# Mutations in a minibinder against the DeaD helicase C-terminal domain

The target was the helicase C-terminal domain of the ATP-dependent RNA helicase DeaD from Mycobacterium tuberculosis.

Target sequence: NISQSYIQVARKMDALTRVLEVEPFEAMIVFVRTKQATEEIAEKLRARGFSAAAISGDVPQAQRERTITALRDGDIDILVATDVAARGLDVERISHVLNYDIPHDTESYVHRIGRTGRAGRSGAALIFVSPRELHLLKAIEKATRQTLTEAQLPTVEDVN

Starting binder sequence: DLRAGLEAFRAAADSYPGRLSNNIARVLLRRALPGVEVLSVERDKAAGTTTQRFRYRDHAIEVVRRARDGKVISITARRLPQ

Predicted complex (target, then binder):
Amino acid sequence: NISQSYIQVARKMDALTRVLEVEPFEAMIVFVRTKQATEEIAEKLRARGFSAAAISGDVPQAQRERTITALRDGDIDILVATDVAARGLDVERISHVLNYDIPHDTESYVHRIGRTGRAGRSGAALIFVSPRELHLLKAIEKATRQTLTEAQLPTVEDVN
Amino acid sequence: DLRAGLEAFRAAADSYPGRLSNNIARVLLRRALPGVEVLSVERDKAAGTTTQRFRYRDHAIEVVRRARDGKVISITARRLPQ
Repeated sequence: NISQSYIQVARKMDALTRVLEVEPFEAMIVFVRTKQATEEIAEKLRARGFSAAAISGDVPQAQRERTITALRDGDIDILVATDVAARGLDVERISHVLNYDIPHDTESYVHRIGRTGRAGRSGAALIFVSPRELHLLKAIEKATRQTLTEAQLPTVEDVN
Repeated sequence: DLRAGLEAFRAAADSYPGRLSNNIARVLLRRALPGVEVLSVERDKAAGTTTQRFRYRDHAIEVVRRARDGKVISITARRLPQ
């Protein structure tokens, strides 16, 4: 069972860090659009003290497997990935999926949220959406026959 | 105050359902000590532990947790030099 929600955001990296500061999660996968963005976001998260790593199609398979093992073992709690790099990922610890970049097709969305809620566990899926992207959110709701719950971005007070 | 906050953190961590991740420990500590900042996180594979270090005002806090389930082993706080 996967709860599904979205947040309307103006600045995604600011929103990400605010969510991470207040949301307890065992492990999270953060889906981003490009290979370059995976490393940029993971590095910014590490600079803020989060246990994060990136995977993309540019990463050799041996390194990909080491990173996934680290996620499974708890050495990292946040994996930043592209859709391609996350294909076949099966890590029971994943309690949260964050669609940092809202997917452009509904099959990608279904695949992404399927990374959580495995082995009888519950999970949470969240989408960052900008006003220009609301049509993508509506397409997801139509395809899944679900109305997603709007969540509120934690305030600066909530973080501090 | 620092002592009360650490006691609240330990109680929350001890009663947390499920495994404590680095993130969960961070969130619980932040709830108990608003404004605490992360300094480092280190894994000691030989000892099977993770050490998270934080700053709260003029104190450094060190939380050592068992790696396999995240259970808190020890919490220490030391005044930082001026």

Every structure here was modelled, and every binding outcome is a prediction from the modelled interface, not a measurement.

## N22R/R30L

The first mutant, N22R/R30L in the binder's second helix, scored far below the starting design. Arg22 kept the asparagine's hydrogen bond to target Ser51, reached the backbone of target Gly74 and Asp75, and formed a salt bridge with target Asp77. Leu30 still lay against target Val159 but lost the arginine's hydrogen bond to its backbone, and binder Asn23 gave up its backbone-linked hydrogen bonds. The losses may have outweighed the gains, though neither mutation could be blamed alone.

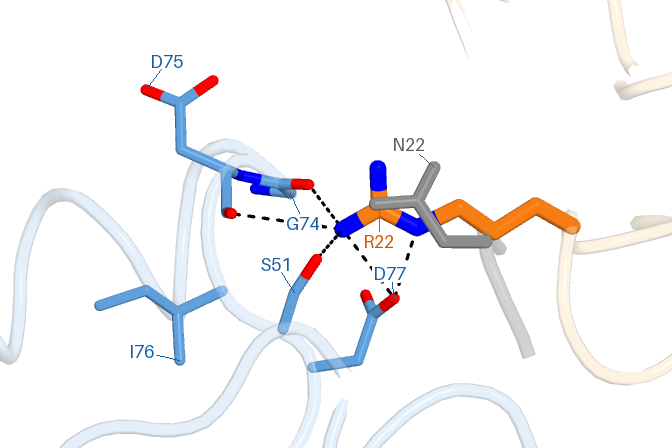
N22R, with the old side chain in gray, the new one in orange, and target Ser51, Gly74, Asp75 and Asp77 in blue. Each close-up shows one of several predicted models, with close polar atoms joined by dashes; the text counts only contacts that most of the models share.

## R19S/S21E

Predicted affinity rose with R19S/S21E, in the loop before the second helix. Binder Arg19 had sat near the like-charged target Arg93, whereas Ser19 made no lasting contact. Binder Glu21 gave up the serine's hydrogen bond to the backbone of target Phe25 and formed a salt bridge with that same Arg93, despite lying close to the target's acidic Glu26 and Asp77. Binder Asn22 and Asn23 also traded some earlier hydrogen bonds for new ones to target Asp77.

Replacing repulsion with attraction at target Arg93 was a plausible reason for the gain, but the mutations were not tested separately. Both were carried forward into the working design.

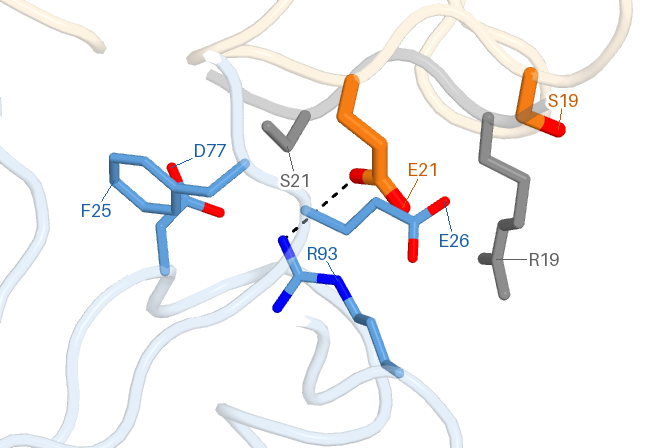
R19S and S21E beside target Phe25, Glu26, Asp77 and Arg93.

## R26H/K45R

R26H in the second helix, paired with K45R in a loop, was predicted to weaken binding sharply. Binder Arg26 had rested against target Phe50 while hydrogen bonding to the backbone of target Leu20 and Glu21. The shorter histidine kept only the Phe50 contact. Since Arg45 preserved the lysine's salt bridge to target Asp75, position 26 was the likelier cause.

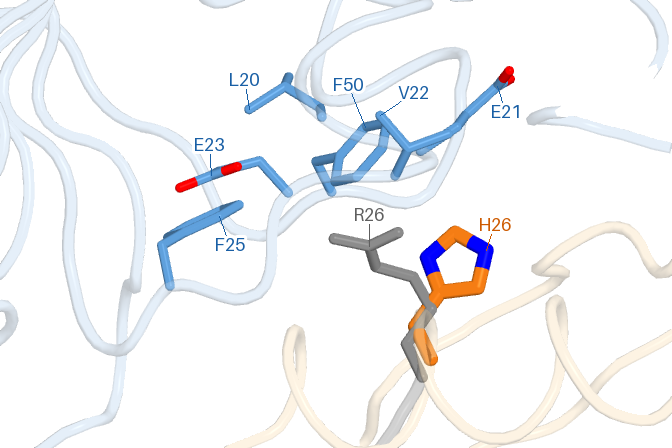
R26H with target Leu20, Glu21, Phe25 and Phe50.

## R31Y

The single mutation R31Y, further along the second helix, scored far below the working design. Binder Arg31 had only grazed target Pro24, yet the tyrosine mutant could not be placed on the target with confidence. So marginal a contact did not explain so large an effect.

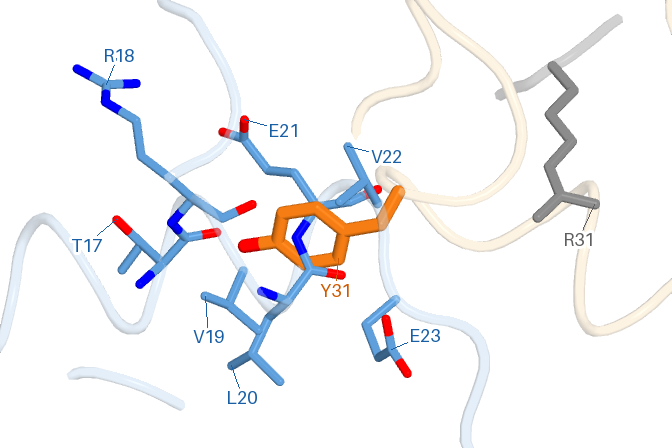
R31Y laid onto the earlier design's pose, with target residues Thr17 through Glu23.

## N23L

With N23L, near the start of the second helix, predicted affinity fell steeply. Binder Asn23 had lain against target Phe25 and hydrogen bonded to target Asp77, and the mutant yielded no reliable complex. Leucine is similar in size but has no amide, which suggested that the site needed polar chemistry as well as shape.

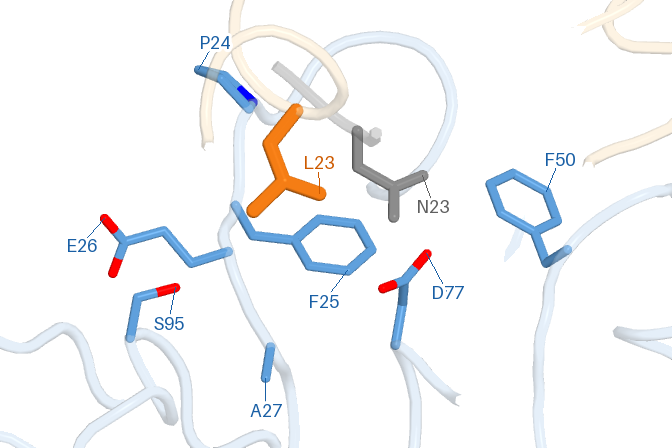
N23L superimposed on the earlier design's pose, near target Pro24, Phe25 and Asp77.

## V27H/S40H

V27H/S40H, which put histidines into the second helix and the first strand, was predicted to weaken binding greatly. Binder Val27 had nestled against target Val22 and Pro24, while Ser40 had hardly reached target Gly49. No dependable binding mode emerged for the mutant. A larger, more polar ring probably fitted the valine's nonpolar site poorly, although S40H may have contributed.

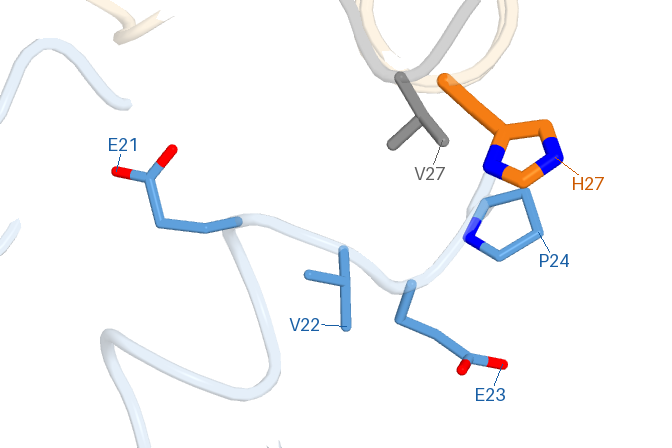
V27H alongside target Glu21, Val22, Glu23 and Pro24.

## G5A/R26F

Combining G5A in the first helix with R26F gave a mutant that scored below the working design. Neither glycine nor alanine at position 5 engaged the target steadily. Phe26 packed against target Gly49 and Phe50 but could not make the arginine's hydrogen bonds to the target backbone.

The binder also shifted. Its Glu21 moved onto target Pro24 and Phe25, leaving behind both its acidic neighbours and the salt bridge to target Arg93, and its Asn23 gained a bond to the backbone of target Leu20. The new contacts apparently did not make up for those lost.

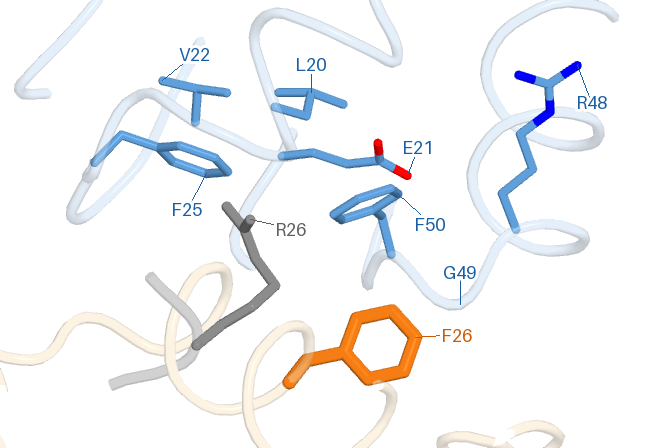
R26F among target Leu20, Glu21, Gly49 and Phe50.

## R43N/K45N

Predicted affinity fell a long way with R43N/K45N, in the first strand and the loop after it. Binder Arg43 had hydrogen bonded to the backbone of target Asp73 and Gly74, and both it and Lys45 had formed salt bridges with target Asp75. Asn43 managed only a hydrogen bond to that aspartate, and Asn45 had no stable partner. This acidic patch seemed to call for length and positive charge, and asparagine offered neither.

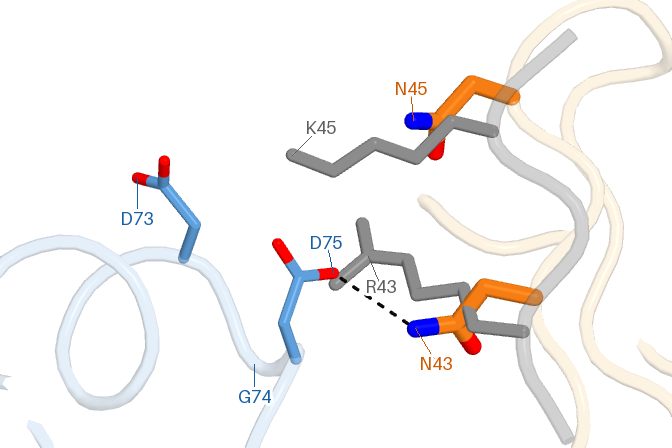
R43N and K45N with target Asp73, Gly74 and Asp75.

## E21R/I24L

The E21R/I24L mutant, altered in the second helix and the loop before it, scored far below the working design. Binder Glu21 had paired with target Arg93, and Ile24 had leaned on target Pro24. The mutant's placement was too uncertain to read new contacts from. Returning a positive charge to the neighbourhood of target Arg93 could have been responsible, but so could the altered branching at position 24.

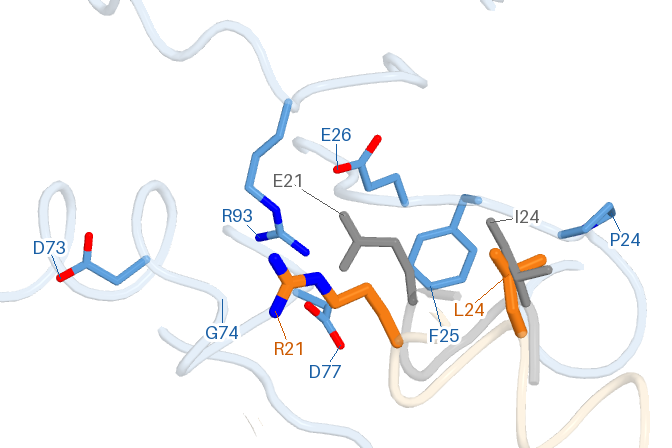
E21R and I24L near target Pro24, Glu26, Asp77 and Arg93.

## N23Q/R26Y

N23Q/R26Y, on adjacent turns of the second helix, was predicted to weaken binding substantially. The longer Gln23 lost the asparagine's bond to target Asp77, bonding instead to the backbone of target Leu20 and Glu23 and lying against target Pro24 and Phe25. Tyr26 touched target Glu21 and Phe50 without the arginine's backbone hydrogen bonds, and binder Val38 also came against Phe50. Extra packing again appeared a poor exchange for the original polar contacts, though the cost of each mutation could not be separated.

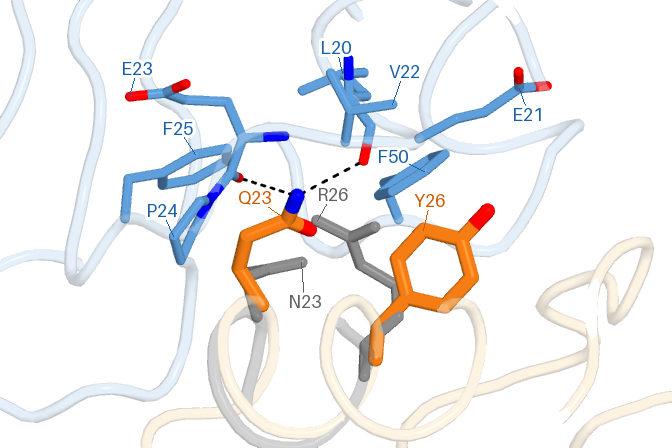
N23Q and R26Y with target Leu20 through Phe25, and Phe50.

## I24V/R43E

When I24V in the second helix was combined with R43E in the first strand, predicted affinity fell sharply. Val24 stayed against target Pro24 and also touched target Glu26. Glu43, however, set a negative charge beside target Asp75, where the arginine had formed a salt bridge. Binder Lys45 lost its own bridge to that aspartate, and Asn22 its hydrogen bond to target Asp77. Charge repulsion was the most natural reading, although it was not isolated from the valine change.

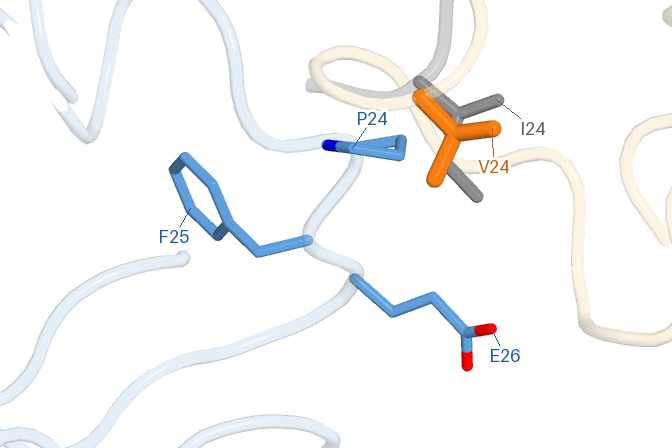
I24V next to target Pro24, Phe25 and Glu26.

## G35N

G35N, in the loop after the second helix, scored below the working design. Binder Gly35 had only brushed target Asn160, and Asn35 packed against it, so the contacts gave no evident reason for the drop. The loop may have preferred the backbone freedom of glycine.

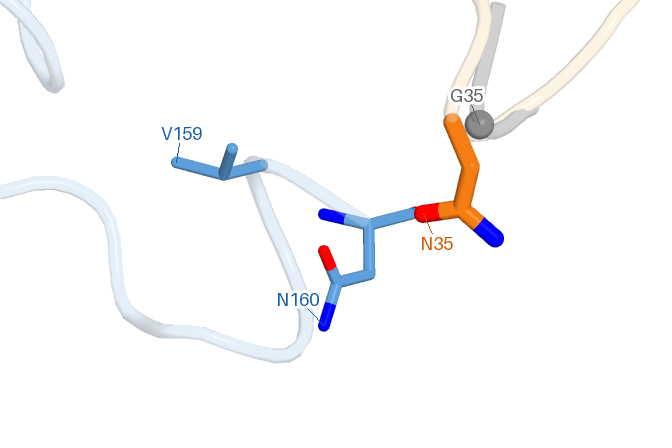
G35N with target Val159 and Asn160.

## V27D

On its own, V27D in the second helix was predicted to weaken binding severely. Where the valine had fitted against target Val22 and Pro24, the aspartate mutant found no convincing docked arrangement. Burying a carboxylate against nonpolar side chains is costly, and the target's flanking Glu21 and Glu23 may have added repulsion. This agreed with V27H/S40H in pointing to a compact hydrophobic residue here.

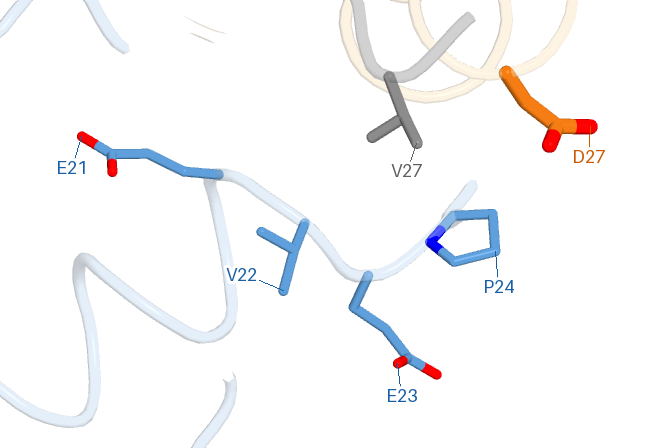
V27D beside target Glu21, Val22, Glu23 and Pro24.

## R26K

The R26K mutant, with another basic residue at this second-helix site, scored far below the working design. Lys26 kept the hydrogen bond to the backbone of target Leu20, but it merely rested against target Glu21 and lost the contact with target Phe50. Charge alone was evidently not enough. Arginine's flat guanidinium group can donate hydrogen bonds while lying against an aromatic ring, a combination that lysine, histidine, phenylalanine and tyrosine had not reproduced here.

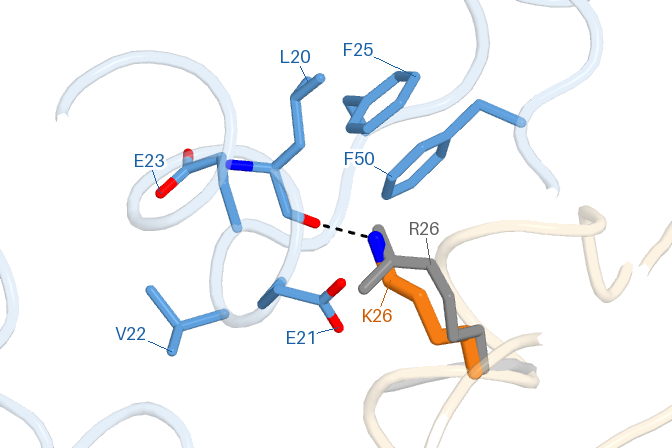
R26K with target Leu20, Glu21, Phe25 and Phe50.

## L39F

L39F, in the first strand, was predicted to strengthen binding and joined the working design. Binder Leu39 had just skimmed target Gly49, and Phe39 made similarly faint contact with target Arg48 and Gly49. Binder Arg26 meanwhile lost its hydrogen bond to the backbone of target Glu21, suggesting that this bond was dispensable. The larger ring may have filled out the edge of the interface, but the contacts did not clearly account for the gain.

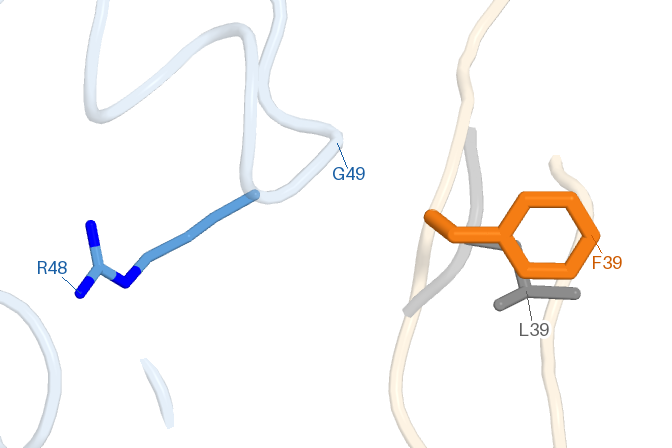
L39F near target Arg48 and Gly49.

## R19S/S21E/L39F

The best design overall carried R19S/S21E/L39F. It scored far above the starting design, and its interface was modelled with confidence.

Final binder sequence: DLRAGLEAFRAAADSYPGSLENNIARVLLRRALPGVEVFSVERDKAAGTTTQRFRYRDHAIEVVRRARDGKVISITARRLPQ

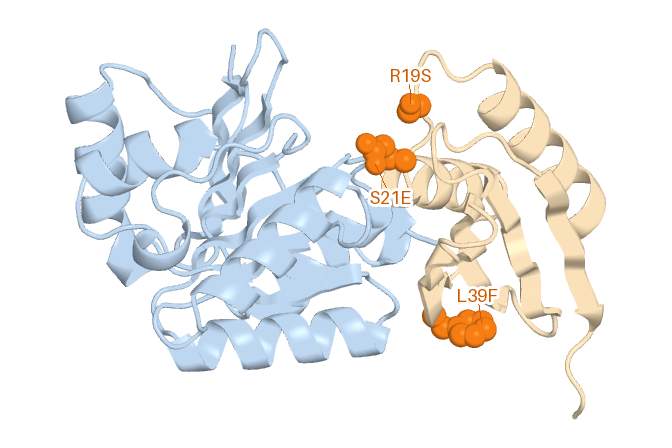
The whole final complex, with the target in pale blue, the binder in pale orange, and the side chains changed by R19S/S21E/L39F as orange spheres.

The predictions favored an interface built around the binder's second helix. They preferred arginine at 26, spanning target Phe50 and the backbone of target Leu20, and a compact nonpolar valine at 27 against target Val22 and Pro24. Asparagines at 22 and 23 hydrogen bonded to target Asp77, and Arg30 held the backbone of target Val159, although positions 22 and 30 were only changed together.

Around that helix, the predictions favored complementary charge: long basic side chains at 43 and 45 for target Asp75, and glutamate at 21 with a neutral residue at 19 near target Arg93. At the margins they preferred binder Phe39, Arg31 and Gly35, for reasons the contacts left open. They argued against polar or charged residues at 27, leucine at 23, an acid facing target Asp75, positive charge near target Arg93, and replacements for Arg26 that kept only its charge or only its packing.